Q: The target is a LytTR family transcriptional regulator from Cytophagales.

Target sequence: MSTASTASSARANAEELQNLRLYQREVGQQSFPVANLVFLQSETNYTWLYWQDGKRMLMPRTLKFYEPKLPKQHFFRLHRNCVVNARYIVAIEREQGGIFVVLTTGERLAISRRRWTAVKQFIHQYKLSMAN

Starting nanobody, numbered sequentially along the chain: QVQLVESGGGLVRPGGSLRLSCAASGSSFTILAMGWYRQAPGKQRELVARIISSGDTYYADSVKGRFTISRDNAKNAVYLQMNSLKPEDTAVYYCNALLRGRRVRQYWGQGTQVTVSS

The two are predicted to dock like this:
């Protein structure tokens, strides 16, 4: 029964319990656990939010609006149009057409060539931080 | 050829239990994730539970505390223990697997009916 291990787990859990407050026209404002958010994809002036249960929401805000609201420990920019939650990355595939992360939900998301070194470093550090 | 073989569905009264099983056939792949989705008539398919290669599990809010997903790596199998079943759990349950052979591919079972009714 380690105090350090317990404290470390408690801090990780607190960050995973962070909520994102979202307004939807038909429903009003609701809070959603950030831990359930899998990735965000920009589409023109809108952003798709993809959730772990397979549902998606189209929000009338840009990715630039949402990215600062997300915990930097878990979320990482793959390219200008996509931010991913690292807890959902299950594989990285190299193909003739590029490098992709594969998510537990089945999506394949491209990593820009410019971003590859940073993404690789982030994923490595993320795995080290979760192993402790 | 990879196939997902599902079993364990059926008819049960509210408050009852069922255990679903799904095994991935073959030996030329690595299991990255396995789990269960369900689809009720007129509704979209939704995640029920998933277990990934690290052992981490994910549950829909509607089933947390009642359903437990587990795996047997030697059998390439995943199990869903469904307790305290409610009429709202009535659906076709589909096994889902994310397997890496030469490429990562997603596979679906044929589905098994679960009916919770008085």
């Amino acid at each position: 029964m380690s105090t350090a291990s317990t404290a470390s787990s408690a801090r990780a859990n607190a960050e995973e319990l962070q909520n994102l407050r979202l307004y939807q026209r038909e429903v009003g404002q609701q809070s959603f656990p950030v831990a359930n958010l899998v990735f965000l994809q920009s589409e023109t002036n809108y952003t798709w939010l993809y959730w772990q249960d397979g549902k998606r929401m189209l929000m009338p805000r840009t990715l630039k609006f949402y990215e600062p609201k997300l915990p930097k420990q878990h979320f990482f920019r793959l390219h200008r149009n996509c931010v991913v939650n690292a807890r959902y990355i299950v594989a990285i595939e190299r193909e003739q057409g590029g490098i992709f992360v594969v998510l537990t939900t089945g999506e394949r998301l491209a990593i820009s060539r410019r971003r590859w070194t940073a993404v690789k470093q982030f994923i490595h550090q993320y795995k080290l931080s979760m192993a402790n | 050829q990879v196939q997902l073989v599902e079993s364990g569905g059926g008819l049960v009264r509210p408050g009852g239990s069922l255990r679903l099983s799904c095994a991935a056939s073959g030996s030329s792949f690595t299991i990255l994730a396995m789990g269960w989705y369900r689809q009720a008539p007129g509704k979209q398919r939704e995640l029920v539970a998933r277990i990934i290669s690290s052992g981490d599990t994910y549950y829909a809010d509607s089933v947390k505390g009642r359903f437990t997903i587990s795996r047997d790596n030697a059998k390439n199998a995943v199990y869903l223990q469904m307790n305290s079943l409610k009429p709202e759990d009535t659906a076709v349950y589909y096994c889902n697997a994310l397997l890496r052979g030469r490429r990562v591919r997603q596979y679906w079972g044929q589905g098994t009916q679960v009916t919770v009714s008085s």

All structures and effects here are computed, not measured in experiments.

The first step is A33V/Y59L. The binder's Ala33, in CDR1, grazes target Thr104, and Tyr59, in CDR2, makes a backbone hydrogen bond to target Gln52. What happens?

A: The pair is predicted to strengthen binding and becomes the parent sequence. Val33 packs against Thr104, while Leu59 has no stable contact. Binder Leu98 gains contact with target Gly106, and binder Val104 a backbone hydrogen bond to target Arg108, though binder Arg50 and Tyr58 lose some contacts. Valine's extra methyl groups may fill space beside Thr104, but neither substitution is tested alone.

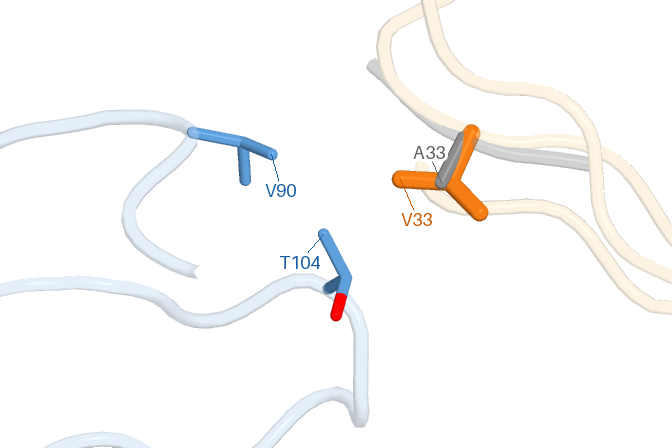
A33V beside target Val90 and Thr104, with the old side chain gray, the new one orange and target residues blue. Here and below, any dashes link polar atoms that lie close in one sampled model; some don't hold up in repeat predictions, and the text doesn't count them.

Q: What about R50S/Y58W/Q106D? In CDR2, Arg50 rests on target Thr104 and Tyr58 on target Gln52; in CDR3, Gln106 just brushes target Thr105.

A: Predicted binding is weaker, so the parent sequence stays. The nanobody docks differently: Ser50 hydrogen-bonds to target His124, Trp58 packs against it, and Asp106 hydrogen-bonds to the backbone of target Leu128. These contacts apparently do not compensate for leaving the original site.

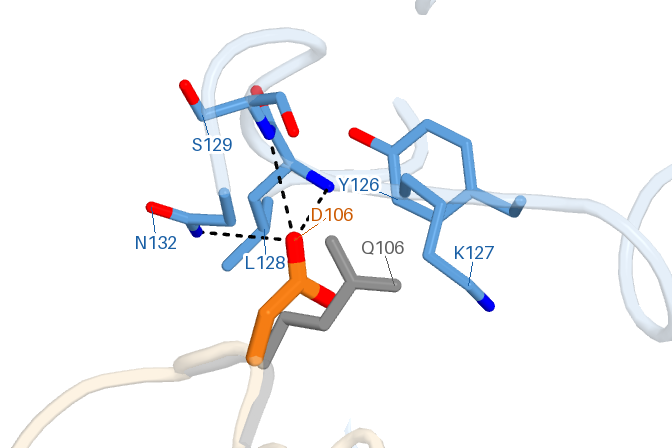
Q106D near target Tyr126, Lys127, Leu128, Ser129 and Asn132, with the old binder laid onto the new pose.

Q: Next is D56W/L99I/G101I. Asp56 in CDR2, and Leu99 and Gly101 in CDR3, all lack stable target contacts.

A: Predicted binding is essentially unchanged, and the substitutions are not kept. Trp56 lies against target Arg87 and Tyr88, while neither isoleucine engages the target. An indole ring suits arginine and aromatic neighbors, yet that brings no net gain here.

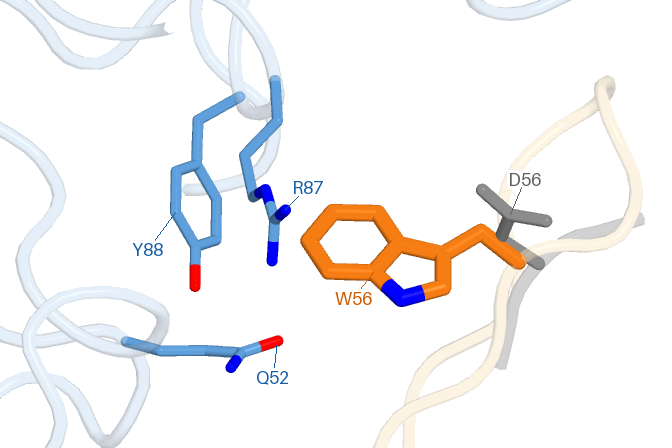
D56W with target Gln52, Arg87 and Tyr88.

Q: And D56W/G101I, changing two of those noncontacting residues while leaving Leu99?

A: This is expected to neither help nor hurt, so the parent sequence stands. Trp56 packs on target Arg87 alone, and Ile101 again finds no partner. L99I therefore seems unlikely to have masked a benefit.

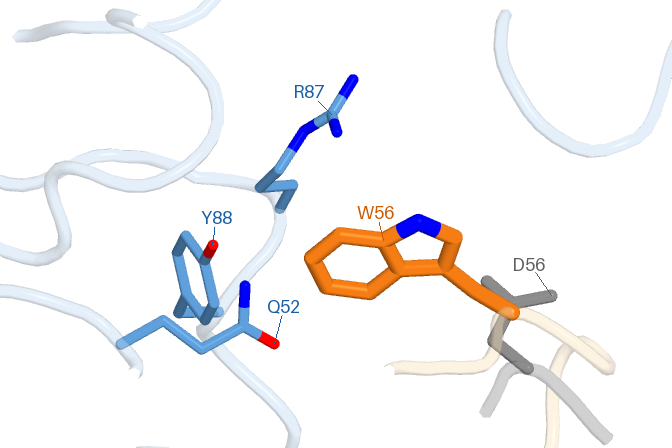
D56W near target Gln52, Arg87 and Tyr88.

Q: How does Y58W/L98F fare? Tyr58 leans on target Gln52, and Leu98, in CDR3, on target Gly106.

A: It is computed to be strongly unfavorable and is dropped. No reliable binding pose emerges, so the new contacts are unknown. Both side chains grow, and a rigid phenyl ring may not fit where leucine lies close to the target's backbone.

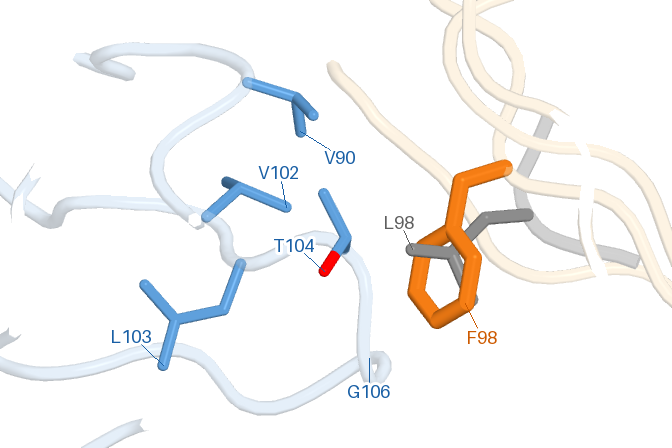
L98F with target Val90, Val102, Leu103, Thr104 and Gly106.

Q: Then comes V33I/V104G. Val33 packs on target Thr104. The binder's Val104, in CDR3, packs on target Glu93 and Val102 and makes backbone hydrogen bonds to Glu93 and Arg108.

A: This is expected to hurt and is not adopted. The pose shifts, with Ile33 still on Thr104 but Gly104 only skimming Arg108. Glycine removes the packing side chain and loosens the backbone, which may explain the lost hydrogen bonds. New contacts elsewhere, including binder Leu32 with target Ala91, do not appear to compensate.

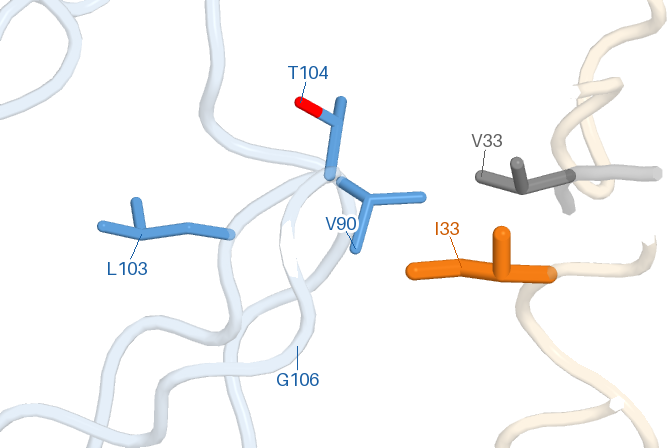
V33I with target Val90, Leu103, Thr104 and Gly106.

Q: What does R50Y/L98T do, given that Arg50 contacts target Thr104 and Leu98 contacts target Gly106?

A: Predicted binding is much weaker, and the parent sequence remains. Tyr50 hydrogen-bonds to target Gln52 and Thr104, and binder Arg100 gains a salt bridge with target Glu93. However, Thr98 scarcely reaches target Val102 and Gly106, and binder Val104 loses its backbone hydrogen bonds. A smaller, more polar residue at 98 may leave CDR3 poorly seated, although Tyr50 could also contribute.

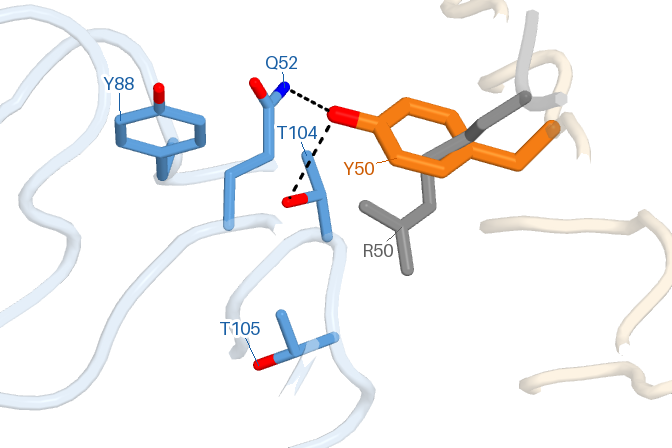
R50Y with target Gln52, Tyr88, Thr104 and Thr105.

Q: The next step is I52T/L98I. Binder Ile52, in CDR2, lightly touches target Thr104, and Leu98 sits against target Gly106.

A: The change is computed to be about neutral and is not carried forward. Thr52 remains marginal, while Ile98 packs on Thr104. Binder Arg100 gains a salt bridge to target Glu93 as binder Arg103 loses one to target Glu95. Isoleucine preserves leucine's size and hydrophobicity, probably why it is tolerated.

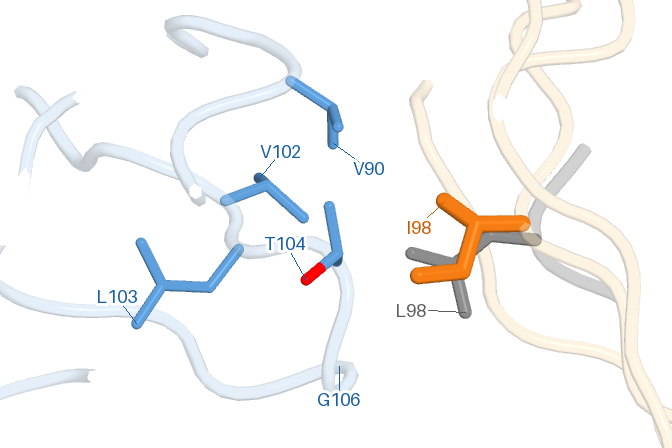
L98I with target Val90, Val102, Leu103, Thr104 and Gly106.

Q: What of Y58H/V104A? Tyr58 packs on target Gln52, and binder Val104 engages target Glu93, Val102 and Arg108.

A: These substitutions are predicted to weaken binding and are discarded. In a shifted pose, His58 has no lasting contact, and Ala104 packs only on Arg108, without valine's backbone hydrogen bonds. As with glycine, this suggests that a small residue at 104 holds CDR3 less well against the target's strands, though the lost Tyr58 contact may matter too.

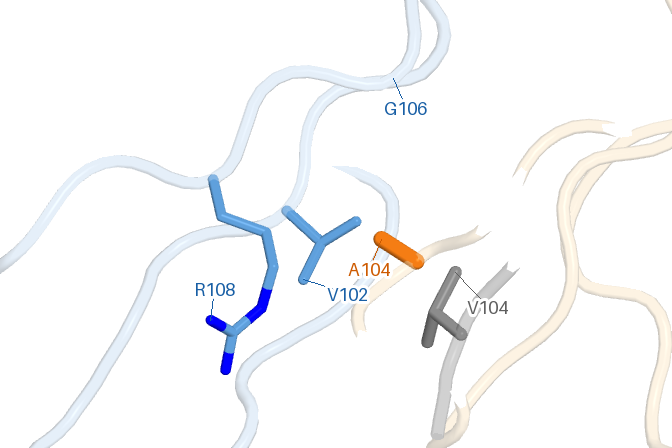
V104A near target Val102, Gly106 and Arg108, with the old binder laid onto the new pose.

Q: Now I52T/S54D/D56W, all in CDR2. Ile52 grazes target Thr104, and neither Ser54 nor Asp56 has a stable contact.

A: Predicted binding is stronger, and this becomes the parent sequence. The pose shifts, and Trp56 packs on target Arg87 and Tyr88. Thr52 still only grazes Thr104, Asp54 has no stable partner, and binder Val104 loses its bond to target Arg108. Trp56 and Thr52 each appeared in neutral variants, so Asp54 or the combination may be responsible; the contacts do not settle it.

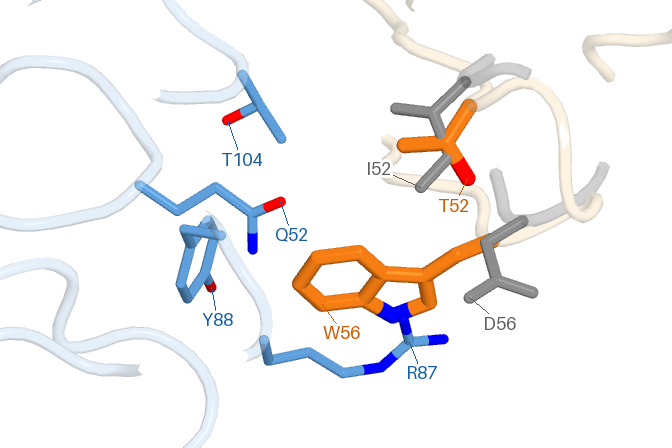
D56W and I52T with target Gln52, Arg87, Tyr88 and Thr104.

Q: How about V33I/R50N/Q106K? Val33 and Arg50 both pack on target Thr104, Arg50 also hydrogen-bonds to target Gln52, and Gln106 brushes target Thr105.

A: This is expected to hurt badly, leaving the parent sequence in place. The complex cannot be modelled with confidence. Asparagine may be too short to span Gln52 and Thr104 as arginine does, but the three effects cannot be separated.

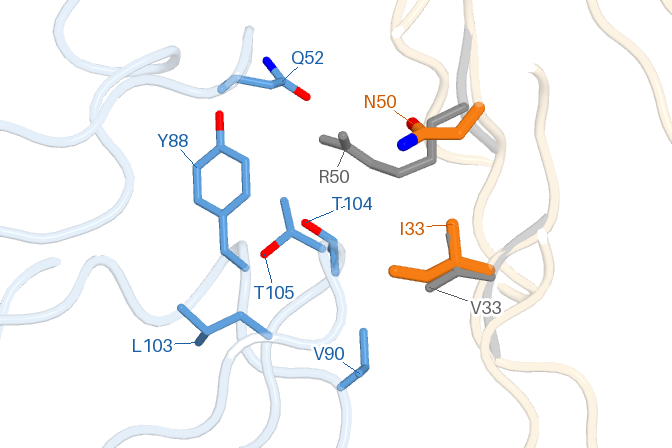
R50N and V33I near target Gln52, Tyr88, Val90 and Thr104, with the variant laid onto the earlier design's pose.

Q: And L32V/L98F? Leu32, in CDR1, rests on target Val90, and Leu98 now packs on target Thr104 and Gly106.

A: The pair is predicted to weaken binding sharply and is set aside. Again there is no dependable pose. Valine may fall short of Val90, and the recurrence of Phe98 adds to the suspicion that its ring is too bulky.

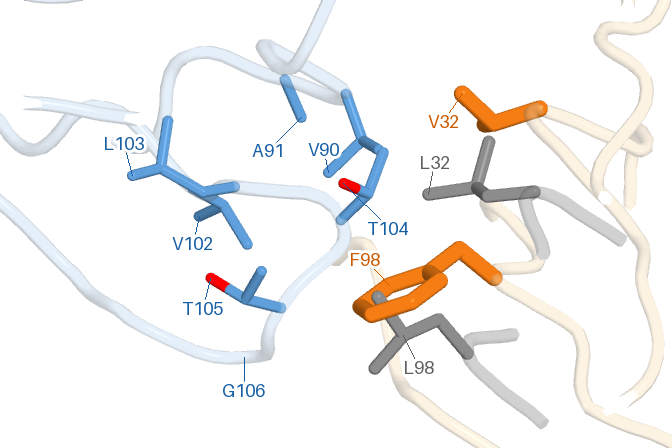
L32V and L98F with target residues including Val90, Val102, Thr104 and Gly106.

Q: What follows from V33Y/T52S/R103Y? Val33 packs on target Thr104, Thr52 grazes it, and Arg103, in CDR3, lightly touches target Glu93.

A: Predicted binding is far weaker, so none is retained. Tyr33 packs on target Val90 and Thr104 and hydrogen-bonds to the Thr104 backbone, Ser52 bonds to the Val90 backbone, and Tyr103 has no stable contact. The pose shifts, bringing binder Asp61 near the like-charged target Glu16. The large ring at 33 may displace the nanobody, making the new bonds a poor trade.

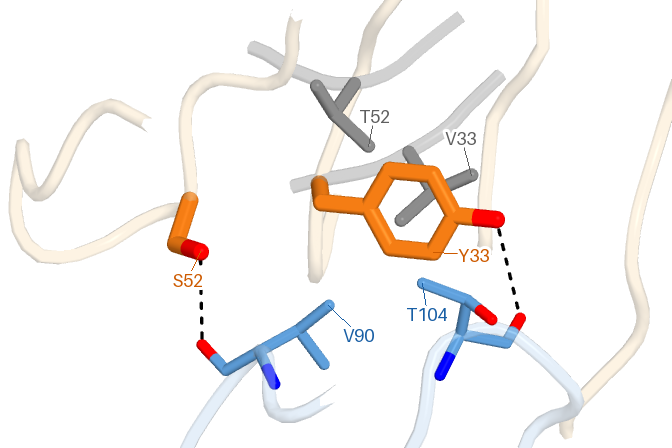
V33Y and T52S with target Val90 and Thr104.

Q: Consider W56E/L98F/V104Y. Trp56 lies on target Arg87 and Tyr88, Leu98 on target Thr104 and Gly106, and binder Val104 on target Glu93 and Val102, with a backbone bond to Glu93.

A: The set is computed to be highly unfavorable and is not kept. As with the other Phe98 variants, no trustworthy pose is found. Glutamate gives up tryptophan's broad packing surface, while two new aromatic rings may crowd CDR3.

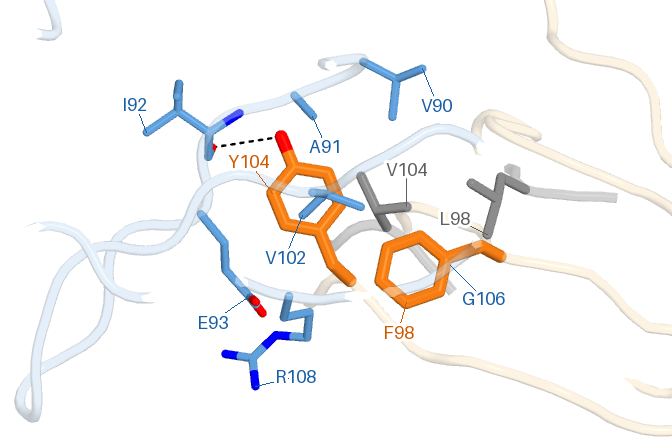
L98F and V104Y with target residues including Glu93, Val102, Gly106 and Arg108.

Q: What about R50S/Q106T? Arg50 hydrogen-bonds to target Gln52 and packs on it and Thr104, while Gln106 skims target Thr105.

A: This is predicted to weaken binding greatly, and the parent sequence holds. The pose shifts and neither new residue keeps a stable contact, although binder Val104 regains its backbone bond to target Arg108. Since Gln106 contributed little contact, losing arginine's reach is the likelier cause.

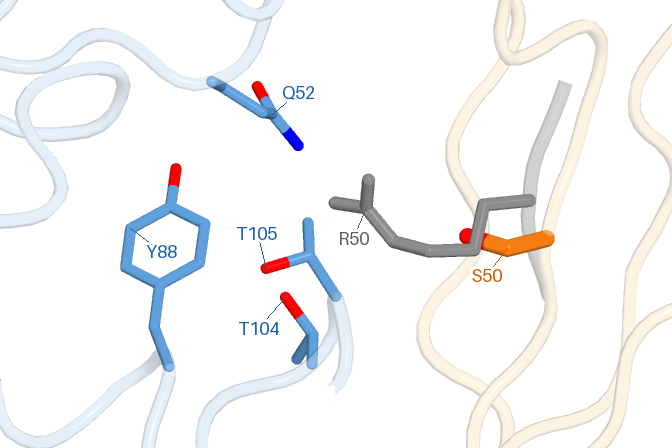
R50S with target Gln52, Tyr88, Thr104 and Thr105.

Q: Which design comes out best?

A: The one carrying A33V/I52T/S54D/D56W/Y59L. Its modelled interface is confident, and its predicted binding is much stronger than the starting nanobody's.

Final sequence: QVQLVESGGGLVRPGGSLRLSCAASGSSFTILVMGWYRQAPGKQRELVARITSDGWTYLADSVKGRFTISRDNAKNAVYLQMNSLKPEDTAVYYCNALLRGRRVRQYWGQGTQVTVSS

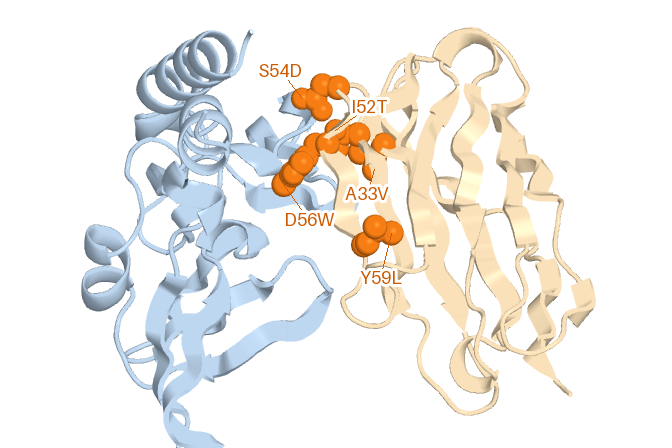
The whole final complex, with the target pale blue, the binder pale orange and side chains that differ from the start as orange spheres.

Q: What does this target want from a binder?

A: The predictions favor medium-sized aliphatic side chains around target Val90, Thr104 and Gly106: Leu32, Val33 and leucine at 98, where isoleucine is also tolerated. They favor binder Val104 packing on target Glu93 and Val102, with a backbone hydrogen bond to Glu93, while binder Arg100 bonds to the backbone of target Ile92. In CDR2, they favor the long, polar Arg50 spanning target Gln52 and Thr104, Tyr58 against Gln52, and Trp56 on target Arg87 and Tyr88 when accompanied by Thr52 and Asp54.

They disfavor replacing Arg50, enlarging Val33, putting phenylalanine or threonine at 98, and shrinking binder Val104 or making it aromatic. Because substitutions always came in groups, these preferences are inferences, best supported where they recur, as at binder positions 50, 98 and 104.